# Antibody Fv design against a (2Fe-2S) ferredoxin domain

A phenylalanine set in a cysteine-rich loop is the landmark of this site. The target is a (2Fe-2S) ferredoxin domain-containing protein from Bacillota, and the binder is an antibody Fv. Every structure and binding change described here comes from computation, with none measured in the lab.

Target sequence: MTDLKICVGSACHLKGSYDVINIFKNCVQSRNAADEIEIKAAFCIGHCTEAVSVCFMDEIYSVNADTAENFFDDVVMSSLRS

Starting Fv: VH: QVQLQESGPGLVAPSQSLSITCTVSGFSLTTYGVNWVRQPPGKGLEWLGMIFSGGSTTYNSALKSRLSISKDNSKSQVFLKMNSLHTDDTARYYCARIDMEGMSYWGQGTTVTVSS VL: DIVLTQSPASLSASVGETVTITCRASGNILGALAWYQQKQGKSPQLLVYYGSDLADGVPSRFSGSGSGTQYSLKINSLQPDDFGSYYCQHGFGGPYTFGGGTKLEIK

In silico complex, binder last:
């Protein structure tokens, strides 16, 4: 079980964080990854001016709704199933 | 080494304003934000508010009309101001760095007594 | 704002016992929960973050668990140094809040 952490809070474009979380939830379900990925909300550190901060395997990424599904496939699923 | 240190007035009269300074070292205020937390004697912790590295602020909803948080990045200082003090504002006041984990680094705290 | 209800408010236990402290959130916080230990006269110290991850230097007899709205801190084999106050804290969806605290005392 690997954590996929999404920065939430007032400074992280709260709506954008919810959108990214919902997209990731749909990806976990549609890729049958519920036994591999746990979506967790992390405390915001204030880097989210235009995109949502996502932490995966100790790396921080900038993700928005337009890029979230590609990020999930290209970074998250690629790392877990390679 | 990451360090935070609070400096405040000690004793303040009711209805006046409180000003506390948090001086930080071992990190830059352009990279990390700071929380303010207080603890009345014998009571629990109460989060007051935060200022992010970019300067935006968020406050405890119950206290927000009386609170103001600001900073000076070049002096490595964060400021807490609270107006219209009551004796219930007597507490130990802490600053703590904002981290994704929560509050990993805390100051020692400074005691403020509001008394007539 | 999400309210954290922490229980029990106080707890007496002997060295060597195992204790569990609970924190209930009024809404789903997705694991954005931290636990702090505060010893008498000292600043709080982070023990557990993301609901279950141990902070650096925290002994493995501490464990955090939970998801959604229900979280627990378990302390196995209590040591004299473990007595003090414990607080849960979250930051999901808005302002941070603390639970009311649990005072752990020597029986």
């Amino acid at each position: 079980m690997t954590d996929l952490k999404i920065c939430v809070g007032s400074a992280c474009h709260l709506k954008g964080s919810y959108d990214v979380i919902n997209i990731f939830k749909n990806c976990v379900q549609s890729r049958n990854a519920a036994d591999e990925i746990e979506i967790k909300a992390a405390f915001c550190i204030g880097h989210c001016t235009e995109a949502v901060s996502v932490c995966f395997m100790d790396e921080i990424y900038s993700v928005n709704a337009d890029t979230a599904e590609n990020f999930f496939d290209d970074v998250v699923m690629s790392s877990l199933r390679s | 080494q990451v360090q935070l240190q609070e400096s405040g007035p000690g004793l303040v009269a009711p209805s006046q304003s409180l000003s506390i300074t948090c001086t930080v070292s071992g990190f830059s205020l352009t990279t990390y934000g700071v929380n303010w937390v207080r603890q009345p004697p014998g009571k629990g912790l109460e989060w007051l508010g935060m200022i992010f590295s970019g300067g935006s602020t968020t406050y405890n909803s119950a206290l927000k009309s009386r609170l103001s948080i600001s900073k000076d990045n070049s002096k490595s200082q964060v400021f807490l101001k609270m107006n219209s003090l009551h004796t219930d504002d007597t507490a130990r006041y802490y600053c703590a760095r904002i981290d994704m984990e929560g509050m990993s680094y805390w100051g020692q705290g400074t005691t403020v007594t509001v008394s007539s | 704002d999400i309210v954290l209800t922490q229980s029990p408010a106080s707890l007496s236990a002997s060295v060597g016992e195992t204790v569990t402290i609970t924190c209930r959130a009024s809404g789903n916080i997705l694991g954005a929960l931290a636990w702090y230990q505060q010893k008498q006269g000292k600043s709080p110290q982070l023990l557990v973050y993301y609901g279950s991850d141990l902070a650096d230097g925290v002994p493995s007899r501490f464990s955090g668990s939970g998801s959604g709205t229900q979280y627990s801190l378990k302390i196995n084999s209590l040591q004299p140094d473990d007595f003090g106050s414990y607080y849960c804290q979250h930051g999901f969806g808005g302002p941070y809040t603390f639970g009311g605290g649990t005072k752990l005392e020597i029986k």

The prefixes H: and L: mark the binder's heavy and light chains, and unprefixed residues belong to the target. Numbering runs sequentially along each chain rather than following an antibody scheme. Each variant is built on, and compared with, the parent sequence, meaning the best design up to that point.

## 1. L:p.Gly91Ser

Should L:p.Gly91Ser be adopted, the target is predicted to be held more weakly. The mutation adds a small polar side chain to CDR-L3. Neither the starting Fv nor this variant docks reliably, so contacts cannot explain the decline. The glycine stays.

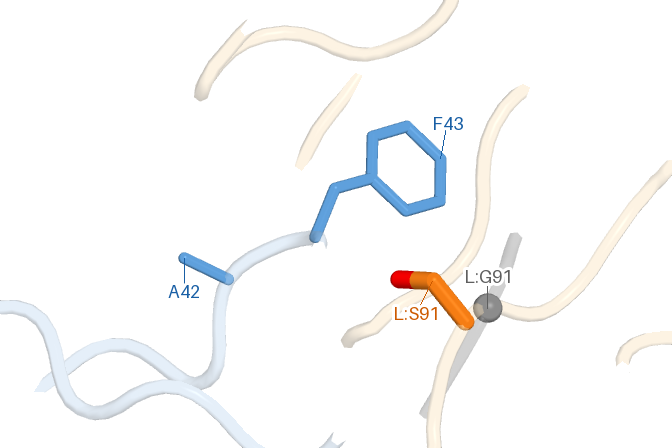
L:p.Gly91Ser beside Ala42 and Phe43, with the old side chain gray, the new one orange and target residues blue, as in all close-ups. These views use one predicted model apiece and draw its polar contacts as dashes; some don't hold up in repeat predictions, and the text doesn't count them.

## 2. H:p.Gly102Arg

In this binder, H:p.Gly102Arg reduces predicted binding. A long, charged side chain replaces a flexible glycine in CDR-H3, but there is still no dependable complex to interpret. The parent sequence is unchanged.

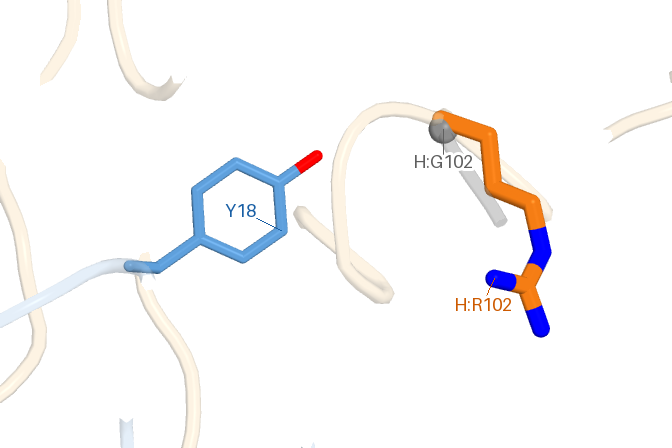
H:p.Gly102Arg near Tyr18, with the old binder superposed on the new pose.

## 3. H:p.Met100Phe

For H:p.Met100Phe, the computed change in binding is an increase. The Fv now settles into a defined position. In CDR-H3, H:Phe100 lies against Lys5, Ala42, Ile45 and Cys55, and its backbone hydrogen-bonds to that of Phe43. A rigid aromatic ring probably fills this largely nonpolar patch better than a flexible methionine. This variant becomes the parent sequence.

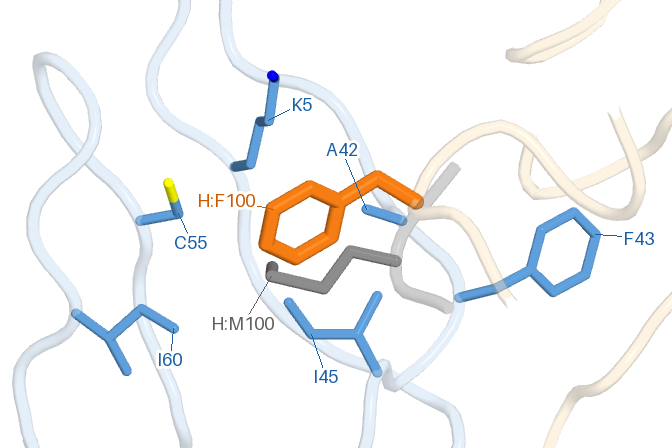
H:p.Met100Phe among Lys5, Ala42, Phe43, Ile45, Cys55 and Ile60.

## 4. L:p.Leu30Pro

There is reason to expect that L:p.Leu30Pro makes binding weaker. L:Leu30, in CDR-L1, rests on the helical residues Tyr18 and Ile21, whereas the proline variant has no reliable placement. Proline may be too short to reach the helix, or may distort the loop. The leucine is kept.

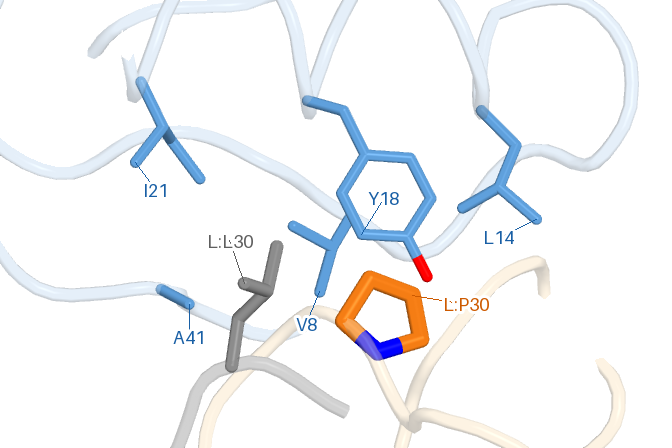
L:p.Leu30Pro near Tyr18 and Ile21, superposed on the parent's pose.

## 5. L:p.His90Phe, L:p.Gly91Ile and L:p.Gly93Leu

Three changes are made to CDR-L3: L:p.His90Phe, L:p.Gly91Ile and L:p.Gly93Leu. The predicted outcome for binding is a steep decline. In the parent, L:His90 grazes Phe43, L:Gly91 grazes Val8, Gly9 and Phe43, and L:Gly93 makes a backbone hydrogen bond with Val8. The variant no longer docks convincingly. Bulky side chains may prevent the close approach of the backbones, though no single mutation can be blamed. All are dropped.

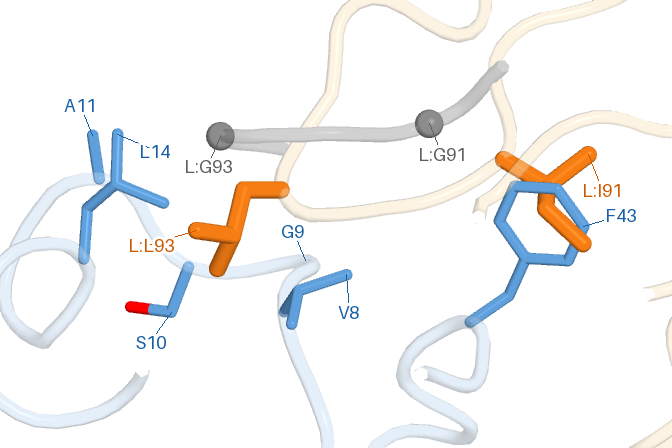
L:p.Gly93Leu and L:p.Gly91Ile near Val8, Gly9, Ser10 and Phe43, superposed on the parent's pose.

## 6. L:p.Leu30Tyr and L:p.His90Leu

With L:p.Leu30Tyr and L:p.His90Leu, predicted binding goes sharply down. The parent has leucine against Tyr18 and Ile21 and histidine brushing Phe43, but the variant's position is uncertain. Tyrosine could be too broad for the helix contact, or the histidine could help shape CDR-L3. Neither mutation is kept.

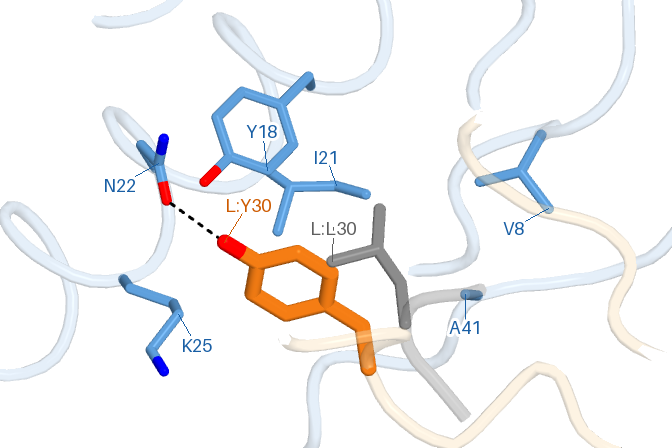
L:p.Leu30Tyr near Val8, Tyr18, Ile21 and Ala41.

## 7. H:p.Gly54Glu and L:p.Gly94Ser

Should H:p.Gly54Glu and L:p.Gly94Ser be adopted, the target is expected to be held more tightly. H:Glu54, in CDR-H2, reaches Gly46, where the glycine had no lasting contact. L:Ser94, in CDR-L3, gives up the glycine's backbone hydrogen bond with Gly9, and L:Asn28 loses its bond to Tyr18.

Meanwhile the heavy chain closes around Ile45: H:Tyr32 leans on it, and H:Gly33 and H:Ser53 hydrogen-bond to its backbone. That grip plausibly outweighs the light-chain losses, although the two mutations cannot be separated. Both enter the parent sequence.

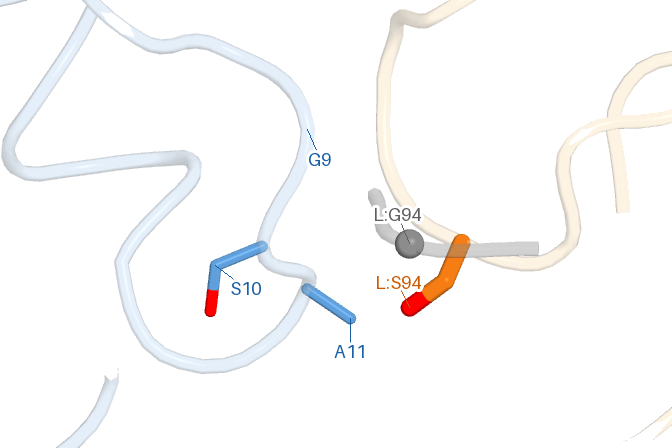
L:p.Gly94Ser beside Gly9, Ser10 and Ala11.

## 8. H:p.Phe52Leu, H:p.Phe100Tyr and L:p.Tyr96Ile

In this binder, combining H:p.Phe52Leu, H:p.Phe100Tyr and L:p.Tyr96Ile greatly reduces modelled binding. In the parent, H:Phe52 of CDR-H2 covers Cys44, Ile45 and Gly46, while H:Phe100 sits against Ala42, Ile45, Cys55 and Ile60. L:Tyr96 of CDR-L3 touches Gly9 and Phe43 and hydrogen-bonds to the Cys44 backbone.

No reliable complex remains. Removing two rings while putting a hydroxyl into a nonpolar patch may be too much at once. The parent sequence stands.

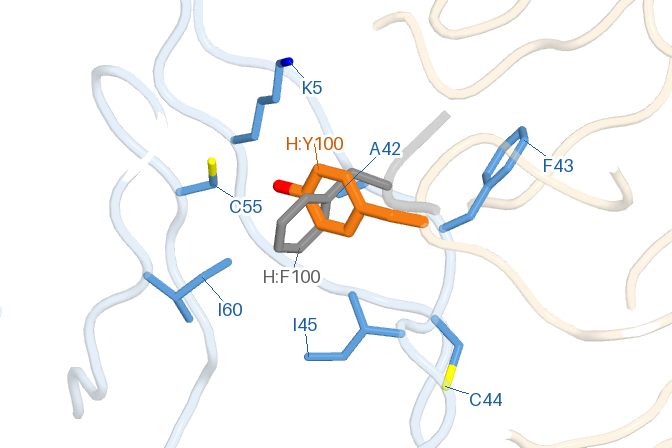
H:p.Phe100Tyr among Ala42, Phe43, Ile45, Cys55 and Ile60.

## 9. H:p.Phe100Met, L:p.Asp53Ser and L:p.Gly91Ala

For H:p.Phe100Met with L:p.Asp53Ser and L:p.Gly91Ala, the computed change in binding is a large decrease. The docking becomes uncertain, and the anchoring ring found in variant 3 is gone. Serine cannot replace the salt bridge from L:Asp53, in CDR-L2, to Lys40, though it removes a like charge near Asp3. Alanine may crowd the backbone hydrogen bond between L:Gly91 and Gly9. Any of these could contribute, and none of the mutations is retained.

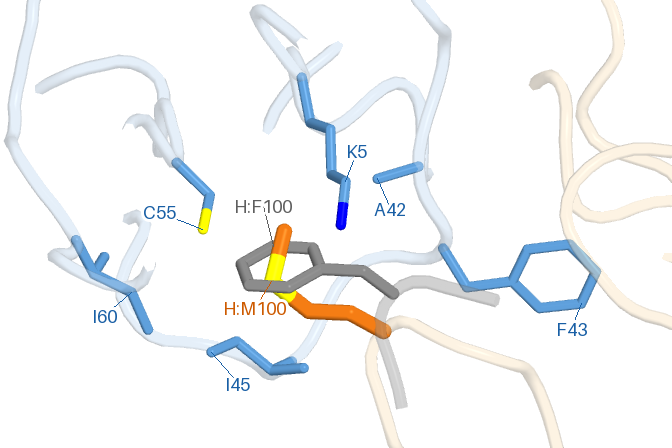
H:p.Phe100Met among Lys5, Ala42, Phe43, Ile45, Cys55 and Ile60.

## 10. H:p.Phe52Glu and L:p.Ser94Gly

There is reason to expect that H:p.Phe52Glu with L:p.Ser94Gly makes binding much weaker. Where the ring spanned Cys44 to Gly46, the glutamate meets only Gly46, and the restored glycine merely brushes Ser10. H:Ile98 leaves Ile45, and L:Tyr96 loses both Gly9 and its bond to Cys44. L:Leu30 regains Ile21, but this apparently cannot offset the looser hold on the cysteine-rich loop. The pair is set aside.

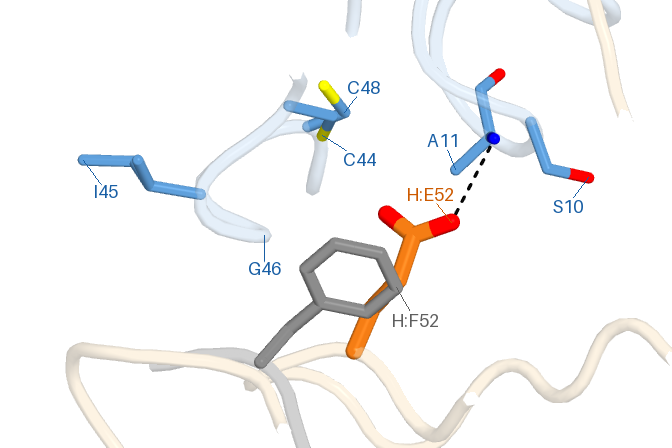
H:p.Phe52Glu near Cys44, Ile45, Gly46 and Cys48.

## 11. H:p.Phe52Glu

A single change is made to the binder: H:p.Phe52Glu. The predicted outcome for binding is a decline. The glutamate only skims Ser10, Ala11 and Cys44, and H:Gly33 loses its backbone bond to Ile45. In this background, the ring's cover of the loop seems to be missed. The drop is smaller than in variant 10, suggesting that L:p.Ser94Gly adds to the cost there. The parent sequence is unchanged.

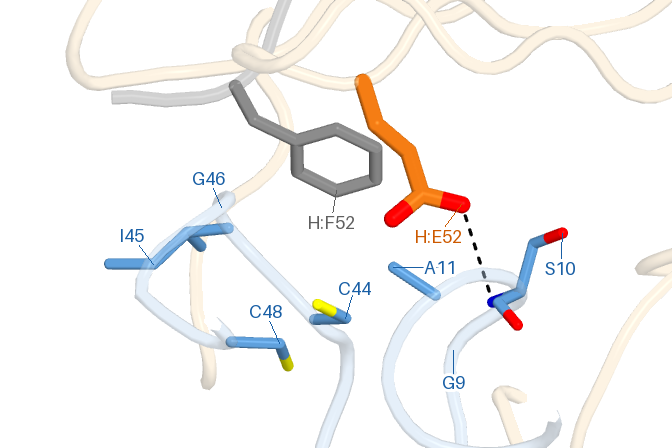
H:p.Phe52Glu near Ser10, Ala11, Cys44, Ile45 and Gly46.

## 12. H:p.Ile98Thr, H:p.Phe100Met and L:p.Ser94Gly

With H:p.Ile98Thr, H:p.Phe100Met and L:p.Ser94Gly, predicted binding goes down. In CDR-H3, H:Thr98 only grazes Phe43, Cys44 and Ile45, where isoleucine pressed on Ile45. H:Met100 keeps Ala42, Cys55 and the backbone bond to Phe43, but misses Ile45 and Ile60. Light-chain position 94 has no lasting contact either way.

H:Tyr32 and H:Gly33 also let go of Ile45, and L:Tyr96 leaves Gly9. The uncovering of Ile45 is a likely cause of the decline. These mutations are not carried forward.

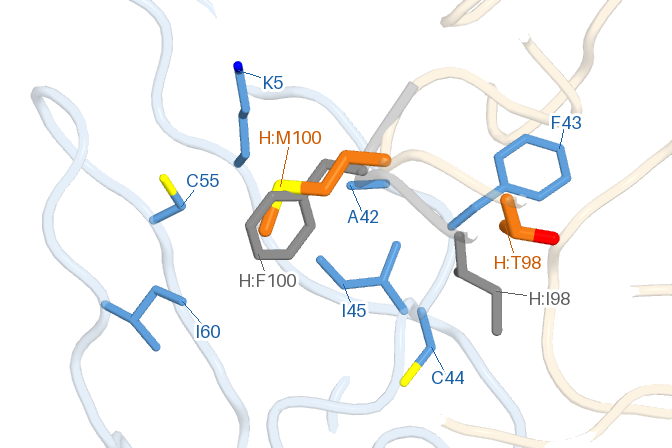
H:p.Phe100Met and H:p.Ile98Thr around Ala42, Phe43, Ile45 and Cys55.

## 13. H:p.Gly33Ser, H:p.Phe52Leu and H:p.Ile98Thr

Should H:p.Gly33Ser, H:p.Phe52Leu and H:p.Ile98Thr be adopted, the target is predicted to be held more weakly. H:Ser33, in CDR-H1, keeps the backbone bond to Ile45, nestles against that residue and adds side-chain hydrogen bonds to the Ile45 and Gly46 backbone. However, H:Leu52 reaches only Gly46, and H:Thr98 contacts Phe43 instead of Ile45. H:Ser53 loses its bond to Ile45, and H:Glu54 leaves Gly46. The new hydrogen bonds seem not to repay these losses, and the parent sequence stands.

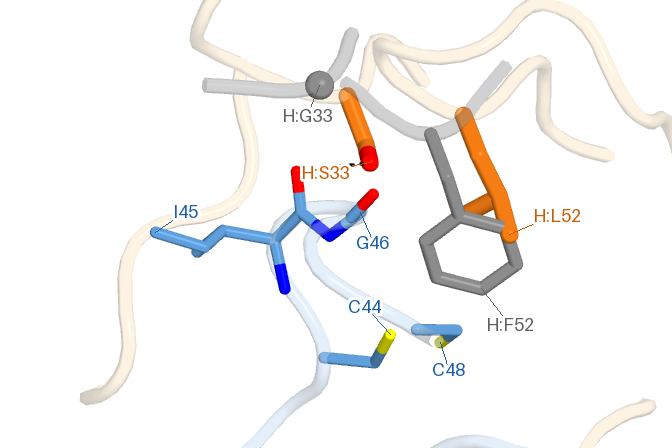
H:p.Phe52Leu and H:p.Gly33Ser beside Cys44, Ile45, Gly46 and Cys48.

## 14. H:p.Phe52Glu, L:p.Gly31Arg and L:p.Ser94Gly

In this binder, combining H:p.Phe52Glu, L:p.Gly31Arg and L:p.Ser94Gly boosts predicted binding. H:Glu52 again meets only Gly46, but L:Gly94 recovers its backbone bond with Gly9, and H:Phe100 extends to Lys5, Ser53 and Val54. H:Ser53 loses a bond to Ile45, and L:Tyr50 leaves Lys5 and Ala42.

This variant differs from variant 10 only by L:p.Gly31Arg, so the arginine accounts for the reversal in this background. Its contacts do not show why: the glycine grazed Ala41, and the arginine touches nothing consistently. It may act indirectly, through the shape or charge of CDR-L1. All three mutations join the parent sequence.

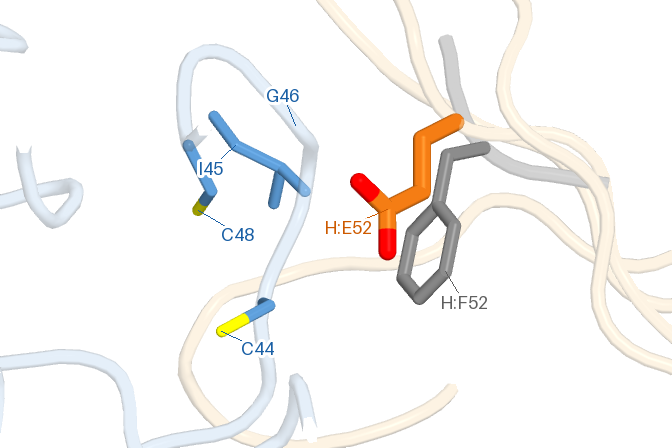
H:p.Phe52Glu beside Cys44, Ile45, Gly46 and Cys48.

## 15. H:p.Ile98Ala, L:p.Leu30Met and L:p.Tyr96Thr

For H:p.Ile98Ala with L:p.Leu30Met and L:p.Tyr96Thr, the computed change in binding is an increase. H:Ala98 still contacts Ile45 despite its size, and L:Met30 keeps Tyr18 while adding Ala41. L:Thr96 only brushes Phe43, giving up the tyrosine's contact with Gly9 and bond to Cys44. L:Gly94 also loses its bond to Gly9.

In CDR-H2, H:Met50 now meets Gly46, and H:Ser53 shifts its backbone bonding from Ile45 to Gly46. The smaller side chains may let the target loop settle differently, but no mutation can be credited alone. All three are kept.

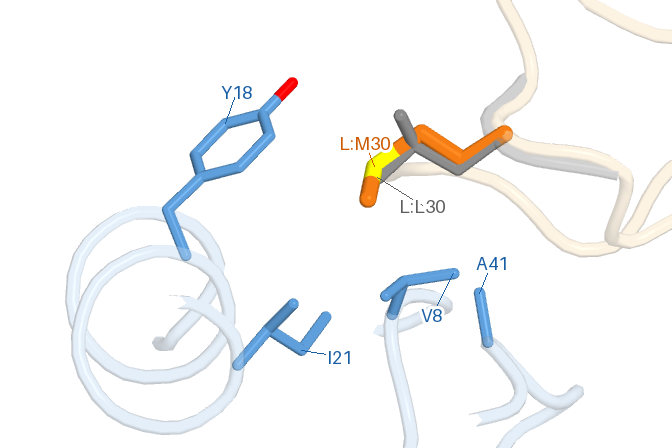
L:p.Leu30Met near Val8, Tyr18, Ile21 and Ala41.

## The resulting design

Variant 15 is the best overall, with a confidently modelled interface and far better predicted binding than the start. It carries H:Glu52, H:Glu54, H:Ala98, H:Phe100, L:Met30, L:Arg31 and L:Thr96.

Final Fv: VH: QVQLQESGPGLVAPSQSLSITCTVSGFSLTTYGVNWVRQPPGKGLEWLGMIESEGSTTYNSALKSRLSISKDNSKSQVFLKMNSLHTDDTARYYCARADFEGMSYWGQGTTVTVSS VL: DIVLTQSPASLSASVGETVTITCRASGNIMRALAWYQQKQGKSPQLLVYYGSDLADGVPSRFSGSGSGTQYSLKINSLQPDDFGSYYCQHGFGGPTTFGGGTKLEIK

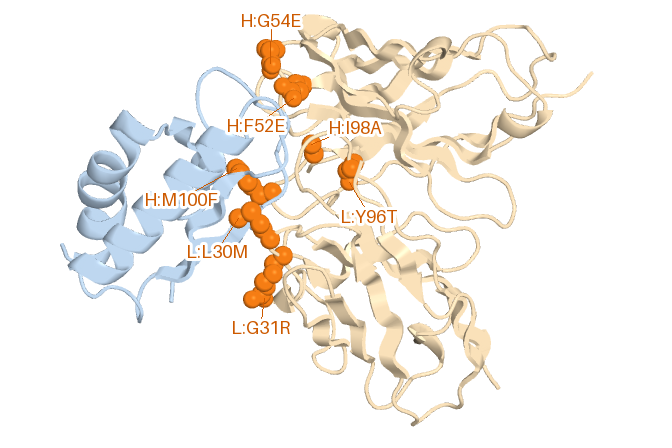
The whole final complex, with the target pale blue, the binder pale orange and side chains that differ from the start shown as orange spheres.

## What this target wants from a binder

The predictions favor a phenylalanine at H:100, lying against Ala42, Ile45 and the Ser53 to Cys55 strand, with a backbone bond to Phe43. They also favor enclosing Ile45, here with H:Tyr32, H:Gly33 and a nonpolar H:98, where alanine suffices. H:Glu52 and H:Ser53 hydrogen-bond along Gly46 to Cys48, but the glutamate is favored only in designs that also carry L:Arg31.

On the light chain, the models favor glycines at L:91 and L:93, whose backbones pair with Val8 to Ser10. A flexible nonpolar side chain suits L:30, which joins L:Phe92 against Tyr18. L:Ala34 and L:Gln89 flank Phe43, and the acidic H:Glu101 and L:Asp53 form salt bridges with Lys5 and Lys40.

The predictions disfavor proline at L:30, arginine at H:102 in the starting Fv, and replacing H:Phe100 or L:Gly91. Threonine at H:98, tyrosine at L:30 and extra bulk in CDR-L3 also look best avoided, although they appear only in combinations.